The target was the bacterial enzyme 6-carboxy-5,6,7,8-tetrahydropterin synthase. The site consisted mainly of two strands and the loops beside them.

Target sequence: MYEVIITQPFVAAHRLKLYDGEWEPLHGHNWKVEVRLAGKDLDRIEVLIDFLEVKKELQAFLKEIDYTYLNENLKLEGRNPSAEVVAHWLFQNMKGKIQHPVARVTKVTVWETDDCAASYAEA

Starting design, a helical minibinder of 92 residues: GQSAEEVAAELAAELTQEEIEEMVDVILSHRSKERIEKLKEKVREAFENGDLDQLKNIILILMGIAIDRYGLPANATKEEFLAHFEELKAKQ

This is the structural model for those sequences.
Amino acid sequence: MYEVIITQPFVAAHRLKLYDGEWEPLHGHNWKVEVRLAGKDLDRIEVLIDFLEVKKELQAFLKEIDYTYLNENLKLEGRNPSAEVVAHWLFQNMKGKIQHPVARVTKVTVWETDDCAASYAEA
Amino acid sequence: GQSAEEVAAELAAELTQEEIEEMVDVILSHRSKERIEKLKEKVREAFENGDLDQLKNIILILMGIAIDRYGLPANATKEEFLAHFEELKAKQ
């Protein structure tokens, strides 16, 4: 199984509604998104999928959340804007957009900071 | 007290482009020149378009970074945020 990995940053503010119904402090992050695609075959030039095509599609979806306050961003439809929610949202959009005969989106990882990330994957 | 959203909305209506760009320079001083210039470009576009909601979003981002990195209280009033910013500026 071959795997292709693309990363892109975005900038956004967010805060989470906690278990007691109170809000955590506001956070502003430079987020990093990692998208993984996998497949078992290469094309005639021995490429799984073109990095630039994947990057272009990821950048288009990130443009919808980049430089926004995620809590008020209508694309997240009122969900608590955790890294998990952003990862799931990006996964579903990338999965729906990438139409490729071999390669499929397998995981999206969202880094809030250099050391904290959440992922969404489908088995 | 004021919510962060109320503080940011007031500042978006009150601050000049130059003042917000200065905040970008000071608060993002730990970031790459490219990231600083990209956010400044967003500030200029928001002023050109009269987009107060975008200015509010940018200020919320700056406040969040100030809370996380520079010790701004999460419940800071507008006046407390501006005072904190002047202290950061003086140390640079």

The binder's fourth helix lay across the target's strands near Val11 and Gly28, and its third helix met the target loop bearing Tyr67. All structures and changes in binding were computed, not measured.

The first step put phenylalanine in place of Ile61, a fourth-helix residue that rested against target Val11, Ala12, Ala13 and Tyr67. The mutation left predicted affinity about the same and was not kept. The ring exchanged target Ala13 for Thr68, and contacts shifted elsewhere, especially around target Tyr67. The patch apparently accommodated the extra bulk without rewarding it.

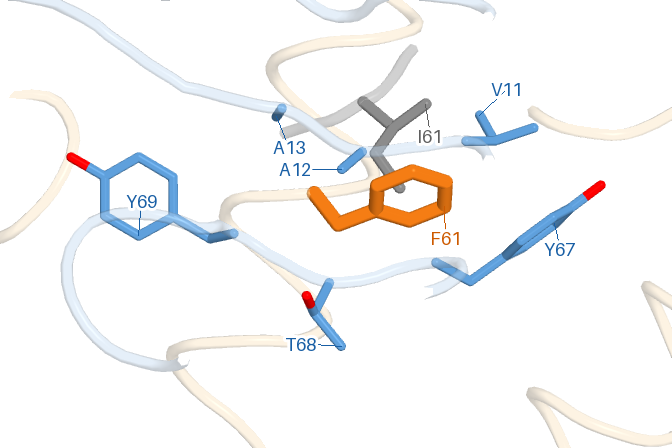
Phenylalanine (orange) in place of Ile61 (gray), with target Val11, Ala12, Tyr67 and Thr68 among the residues in blue. Here and below, any dashes link polar atoms that lie close in one sampled model; the text goes by what most predictions agree on, which may be fewer bonds.

Next came glutamate in place of Gln54, which hydrogen-bonded from the fourth helix to the backbone of target Tyr67. Predicted affinity stood below that of the starting design. The variant could not be placed reliably, but glutamate lacks the amide's hydrogen-bond donor and may have been unable to preserve that bond.

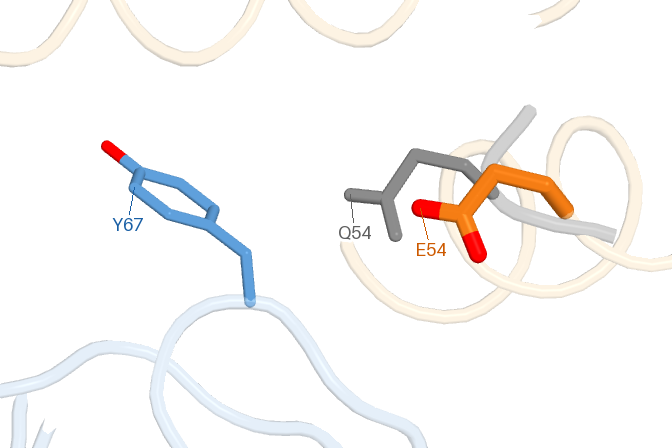
Glutamate in place of Gln54, beside target Tyr67.

The third step combined arginine in place of Ile61, on its largely nonpolar patch, with tryptophan in place of Gly64, which grazed target Leu26, His27 and Gly28 one helical turn away. The binder was predicted to underperform the starting design by a wide margin. Its position was uncertain; a buried charge, a crowded ring or both could have been responsible.

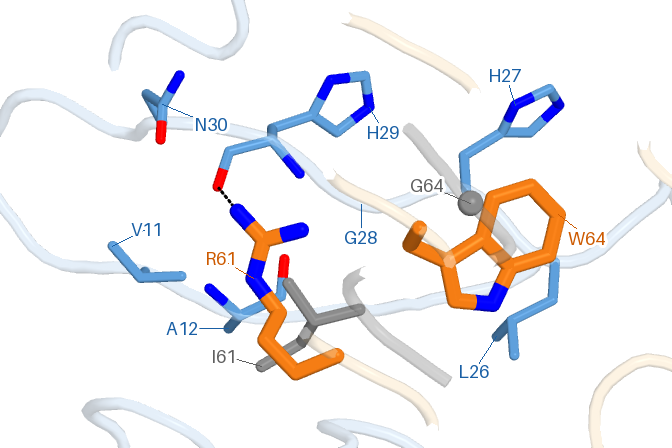
Arginine in place of Ile61 and tryptophan in place of Gly64, with target Val11, Ala12 and Leu26 through Asn30.

Asparagine in place of Gly64 was then tried alone, facing the same stretch of target Leu26 to Gly28. Modelled with the target, the variant seemed a much weaker binder than the starting design. No dependable pose emerged. Glycine has no side chain, and there was probably little room for one where helix met strand.

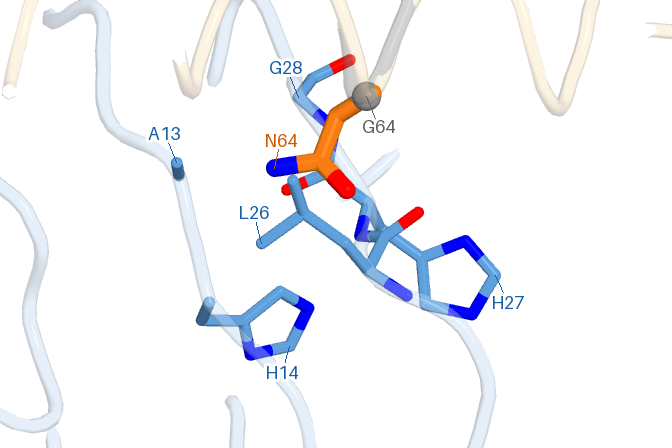
Asparagine in place of Gly64, laid onto the earlier design's pose near target Ala13, Leu26, His27 and Gly28.

The fifth step put histidine in place of Lys56, which formed a salt bridge from the fourth helix to target Glu72. The computed effect on binding was detrimental, leaving the starting design as the best so far. The new contacts were uncertain, but histidine, shorter and mostly uncharged, would be a poor substitute in that ion pair.

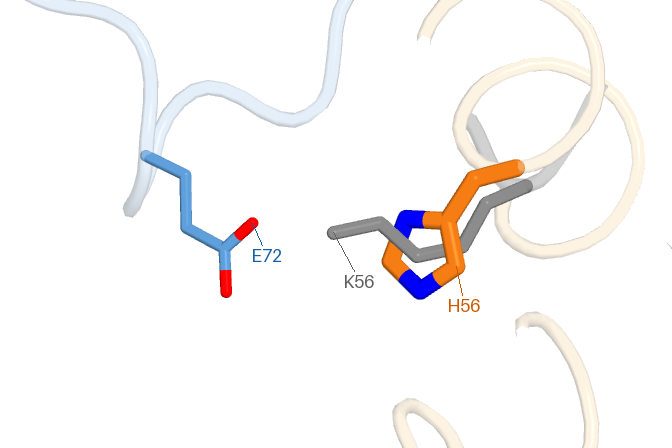
Histidine in place of Lys56, beside target Glu72.

The sixth step paired glycine in place of Leu39, which leaned from the third helix on target Tyr67, with histidine in place of Asn57, which touched target Thr68 from the fourth. The pair amounted to a predicted upgrade to binding and was carried forward. His57 lay against target Thr68 and Tyr69 and hydrogen-bonded to target Glu72 and the Tyr69 backbone. Gly39 scarcely reached target Tyr67, but the backbone of binder Arg35 gained a hydrogen bond to it. Either mutation could have supplied the benefit.

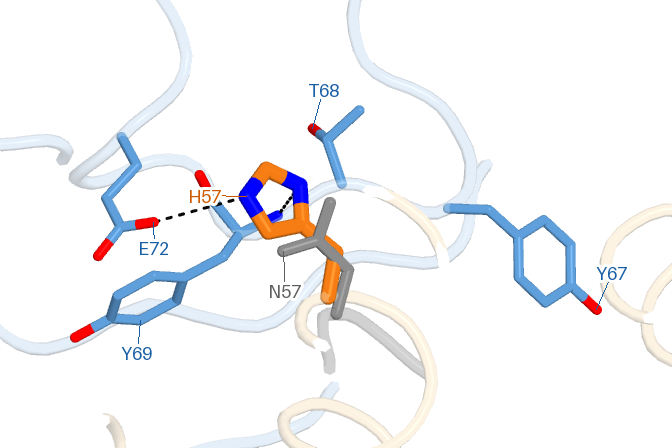
Histidine in place of Asn57, with target Tyr67, Thr68, Tyr69 and Glu72.

That design then received arginine in place of Glu5 and serine in place of Asp68. In the first helix, Glu5 had formed a salt bridge with target Arg15 and a hydrogen bond with Tyr69; in the fourth, Asp68 had hydrogen-bonded to target His27 and the Gly28 backbone. The mutations severely compromised predicted affinity and were dropped. The complex could not be modelled with confidence. Arginine plausibly repelled target Arg15, and serine may have fallen short of its partners, but the effects were not separated.

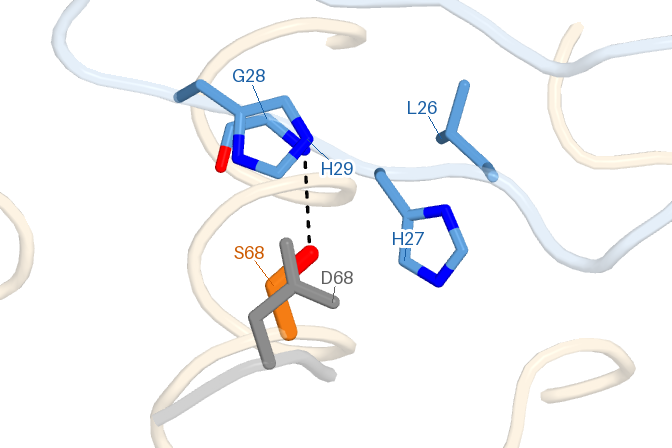
Serine in place of Asp68, with target Leu26 through His29.

The eighth step put glutamine in place of Arg31, a binder loop residue lying against target Asn30. Predicted affinity stood far above that of the best design so far, and the mutation was kept. Gln31 hydrogen-bonded to target Asn30 and Tyr67, while binder Gly64 gained a backbone-to-backbone hydrogen bond with target Gly28. The shorter, neutral amide may have let the binder settle closer to the strand.

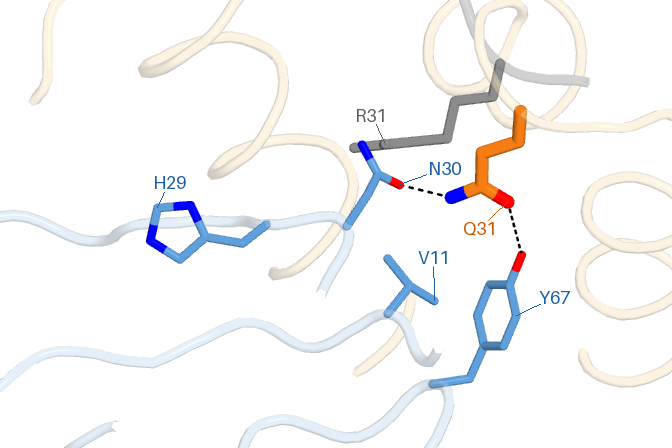
Glutamine in place of Arg31, with target Val11, His29, Asn30 and Tyr67.

Valine was next assessed in place of Ile61, which by then touched target Val11, Ala12, Ala13, Tyr67 and Thr68. The binder outperformed the best design so far in the prediction and replaced it. Val61 retained all those partners except Ala13, and binder Lys42 gained contact with target Asp66 and a hydrogen bond to the Lys63 backbone. Hydrogen bonds from binder Gln54 to target Tyr67 and from binder His57 to target Glu72 were lost. A smaller nonpolar side chain perhaps allowed a better overall fit.

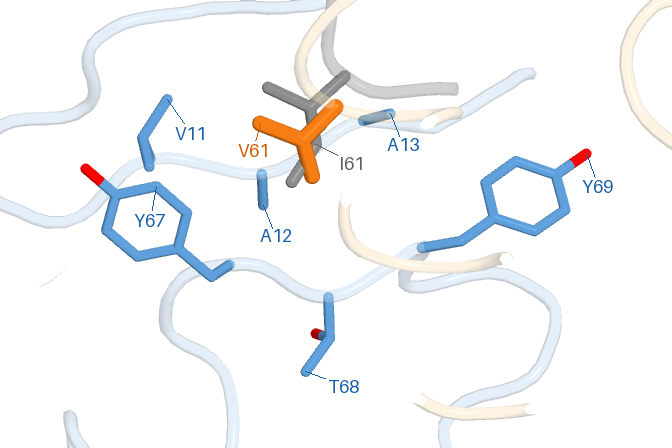
Valine in place of Ile61, with target Val11 through Ala13 and Tyr67 through Tyr69.

The tenth step put serine in place of Gly64, whose backbone was now bonded to that of target Gly28. In the modelled complex, the variant appeared a weaker binder and was set aside. Ser64 touched target Ala13, Leu26 and His27, but the backbone bond disappeared, as did contacts of binder Ala4 and Ala74 with target Leu26 and Pro25. Even a small side chain seemed to disturb the close approach.

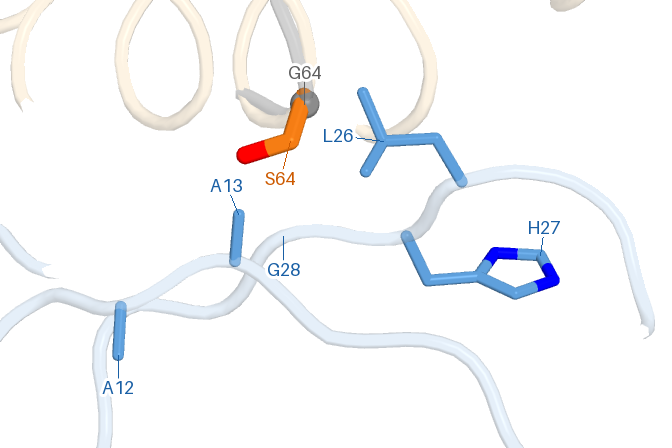
Serine in place of Gly64, with target Ala13, Leu26, His27 and Gly28.

Serine was also tried in place of His57, which contacted target Thr68, Tyr69 and Glu72 and hydrogen-bonded to the Tyr69 backbone. The predicted effect on binding was neutral, and histidine stayed. Ser57 touched only target Thr68, but binder Asp53 no longer sat near the like charge of target Glu72. That relief may have offset the losses, or the histidine's contacts may have contributed little.

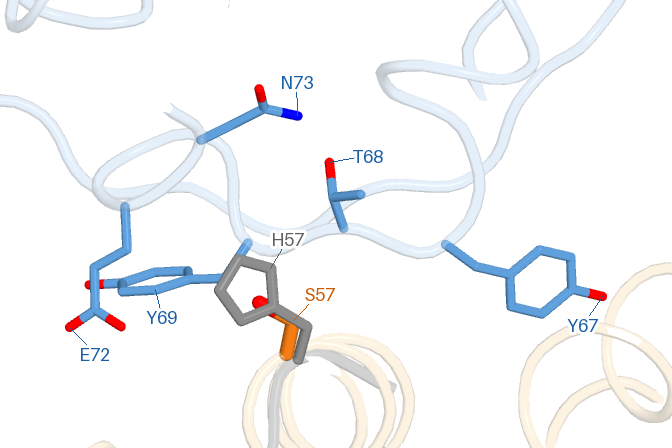
Serine in place of His57, with target Thr68, Tyr69 and Glu72.

The twelfth step put glutamine in place of Gly64, the backbone partner of target Gly28. This was a large downgrade to predicted binding, and glycine was retained. Gln64 pressed against target Gly28 without the backbone bond. Binder Ala4 and Glu5 lost packing against the target, and binder His30 lost its hydrogen bond to target Asn30, suggesting that the long side chain wedged the surfaces apart.

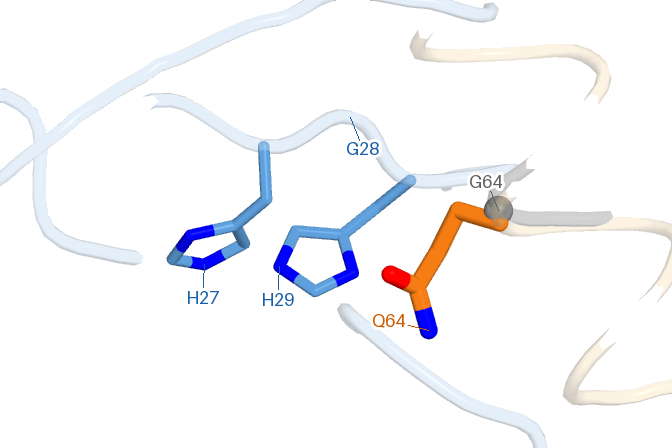
Glutamine in place of Gly64, with the old binder laid onto the new pose beside target His27, Gly28 and His29.

The third helix then received serine in place of Arg35 and glutamate in place of Lys38. Arg35 had made a salt bridge with target Asp66 and a backbone hydrogen bond to target Tyr67, which Lys38 only brushed. The mutations spared predicted affinity but were not adopted. Ser35 preserved the backbone bond without the salt bridge, Glu38 lay near the like charge of target Asp66, and binder Gln31 gained packing against target Asn30. The contacts did not readily explain why the poorer charge pairing was tolerated.

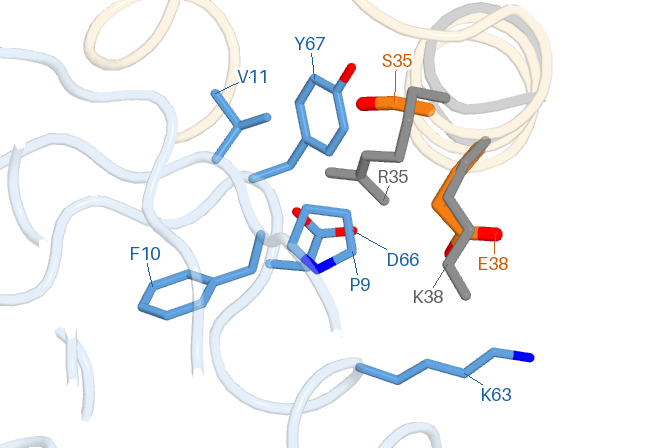
Serine in place of Arg35 and glutamate in place of Lys38, with target Val11, Lys63, Asp66 and Tyr67.

The fourteenth step put phenylalanine in place of both Ile36, which skimmed target Tyr67 from the third helix, and Ile67, which met target Leu26 from the fourth. Computed affinity fell below that of the best design so far, and neither mutation was kept. Each ring reproduced its predecessor's contact, while binder Lys42 lost its hydrogen bond to the target Lys63 backbone. Added bulk at either position may have shifted the helices.

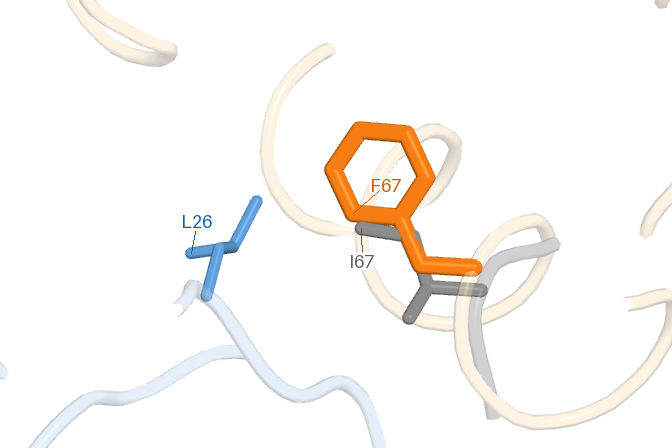
Phenylalanine in place of Ile67, beside target Leu26.

Next, the fourth helix received valine in place of Leu60, which lay against target Leu26 and Tyr69, and asparagine in place of Asp68, the partner of target His27 and Gly28. The binder was predicted to perform like the best design so far, which was retained. Val60 held the same partners, whereas Asn68 kept only the hydrogen bond to the target Gly28 backbone, and binder Ala4 lost touch with target Leu26. These conservative changes apparently preserved enough of the interface.

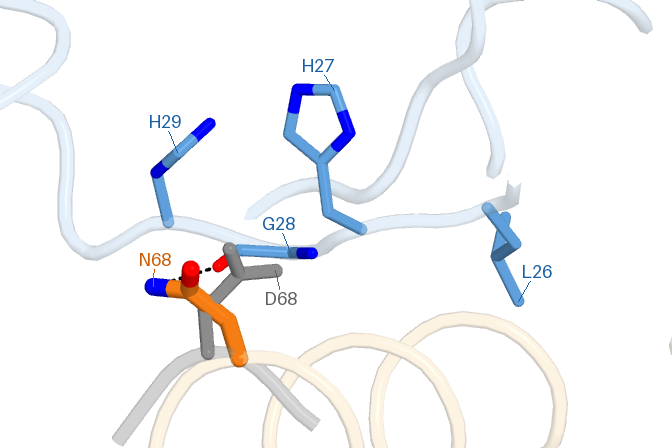
Asparagine in place of Asp68, with target Leu26 through His29.

The sixteenth step combined alanine in place of Gly39, at the fringe of target Tyr67, with valine in place of Ile65, which covered target Val11, Gly28 and His29 from the fourth helix. The modelled variant seemed a weaker binder and was discarded. Ala39 and binder Arg35 gained contact with target Tyr67, but Val65 reached only target Gly28. Lost packing on the strands was a plausible cause, although neither mutation was tested alone.

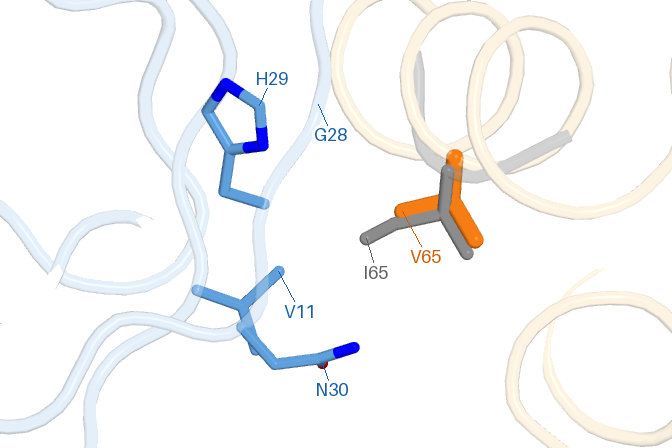
Valine in place of Ile65, with target Val11, Gly28, His29 and Asn30.

The best design overall came from the ninth step and carried Gln31, Gly39, His57 and Val61. It was predicted to bind far better than the starting design, with a confidently modelled interface.

Final sequence: GQSAEEVAAELAAELTQEEIEEMVDVILSHQSKERIEKGKEKVREAFENGDLDQLKHIILVLMGIAIDRYGLPANATKEEFLAHFEELKAKQ

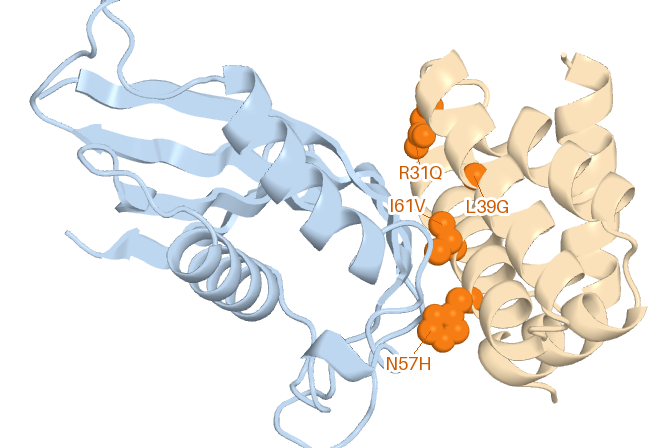
The final complex, with the target in pale blue, the binder in pale orange and side chains that differ from the start as orange spheres.

The predictions favored a fourth helix lying close against the target's strands, with glycine at binder position 64 bonding to the target Gly28 backbone. Around it they favored aliphatic side chains: valine at 61, leucine or possibly valine at 60 and, on the evidence of paired mutations only, isoleucine at 65 and 67. The preferred polar residues were binder Gln31 near target Asn30, binder Lys56 opposite target Glu72, and glutamine over glutamate at binder position 54. Binder Glu5 facing target Arg15, and aspartate or asparagine at binder position 68, also appeared worth keeping, though neither position was isolated. Binder Gly39 and His57 helped as a pair, yet serine later served about as well at 57. The models argued against disturbing the salt bridges to target Arg15 and Glu72, against adding rings at binder positions 36 and 67 together and, most consistently, against every side chain tried at binder position 64.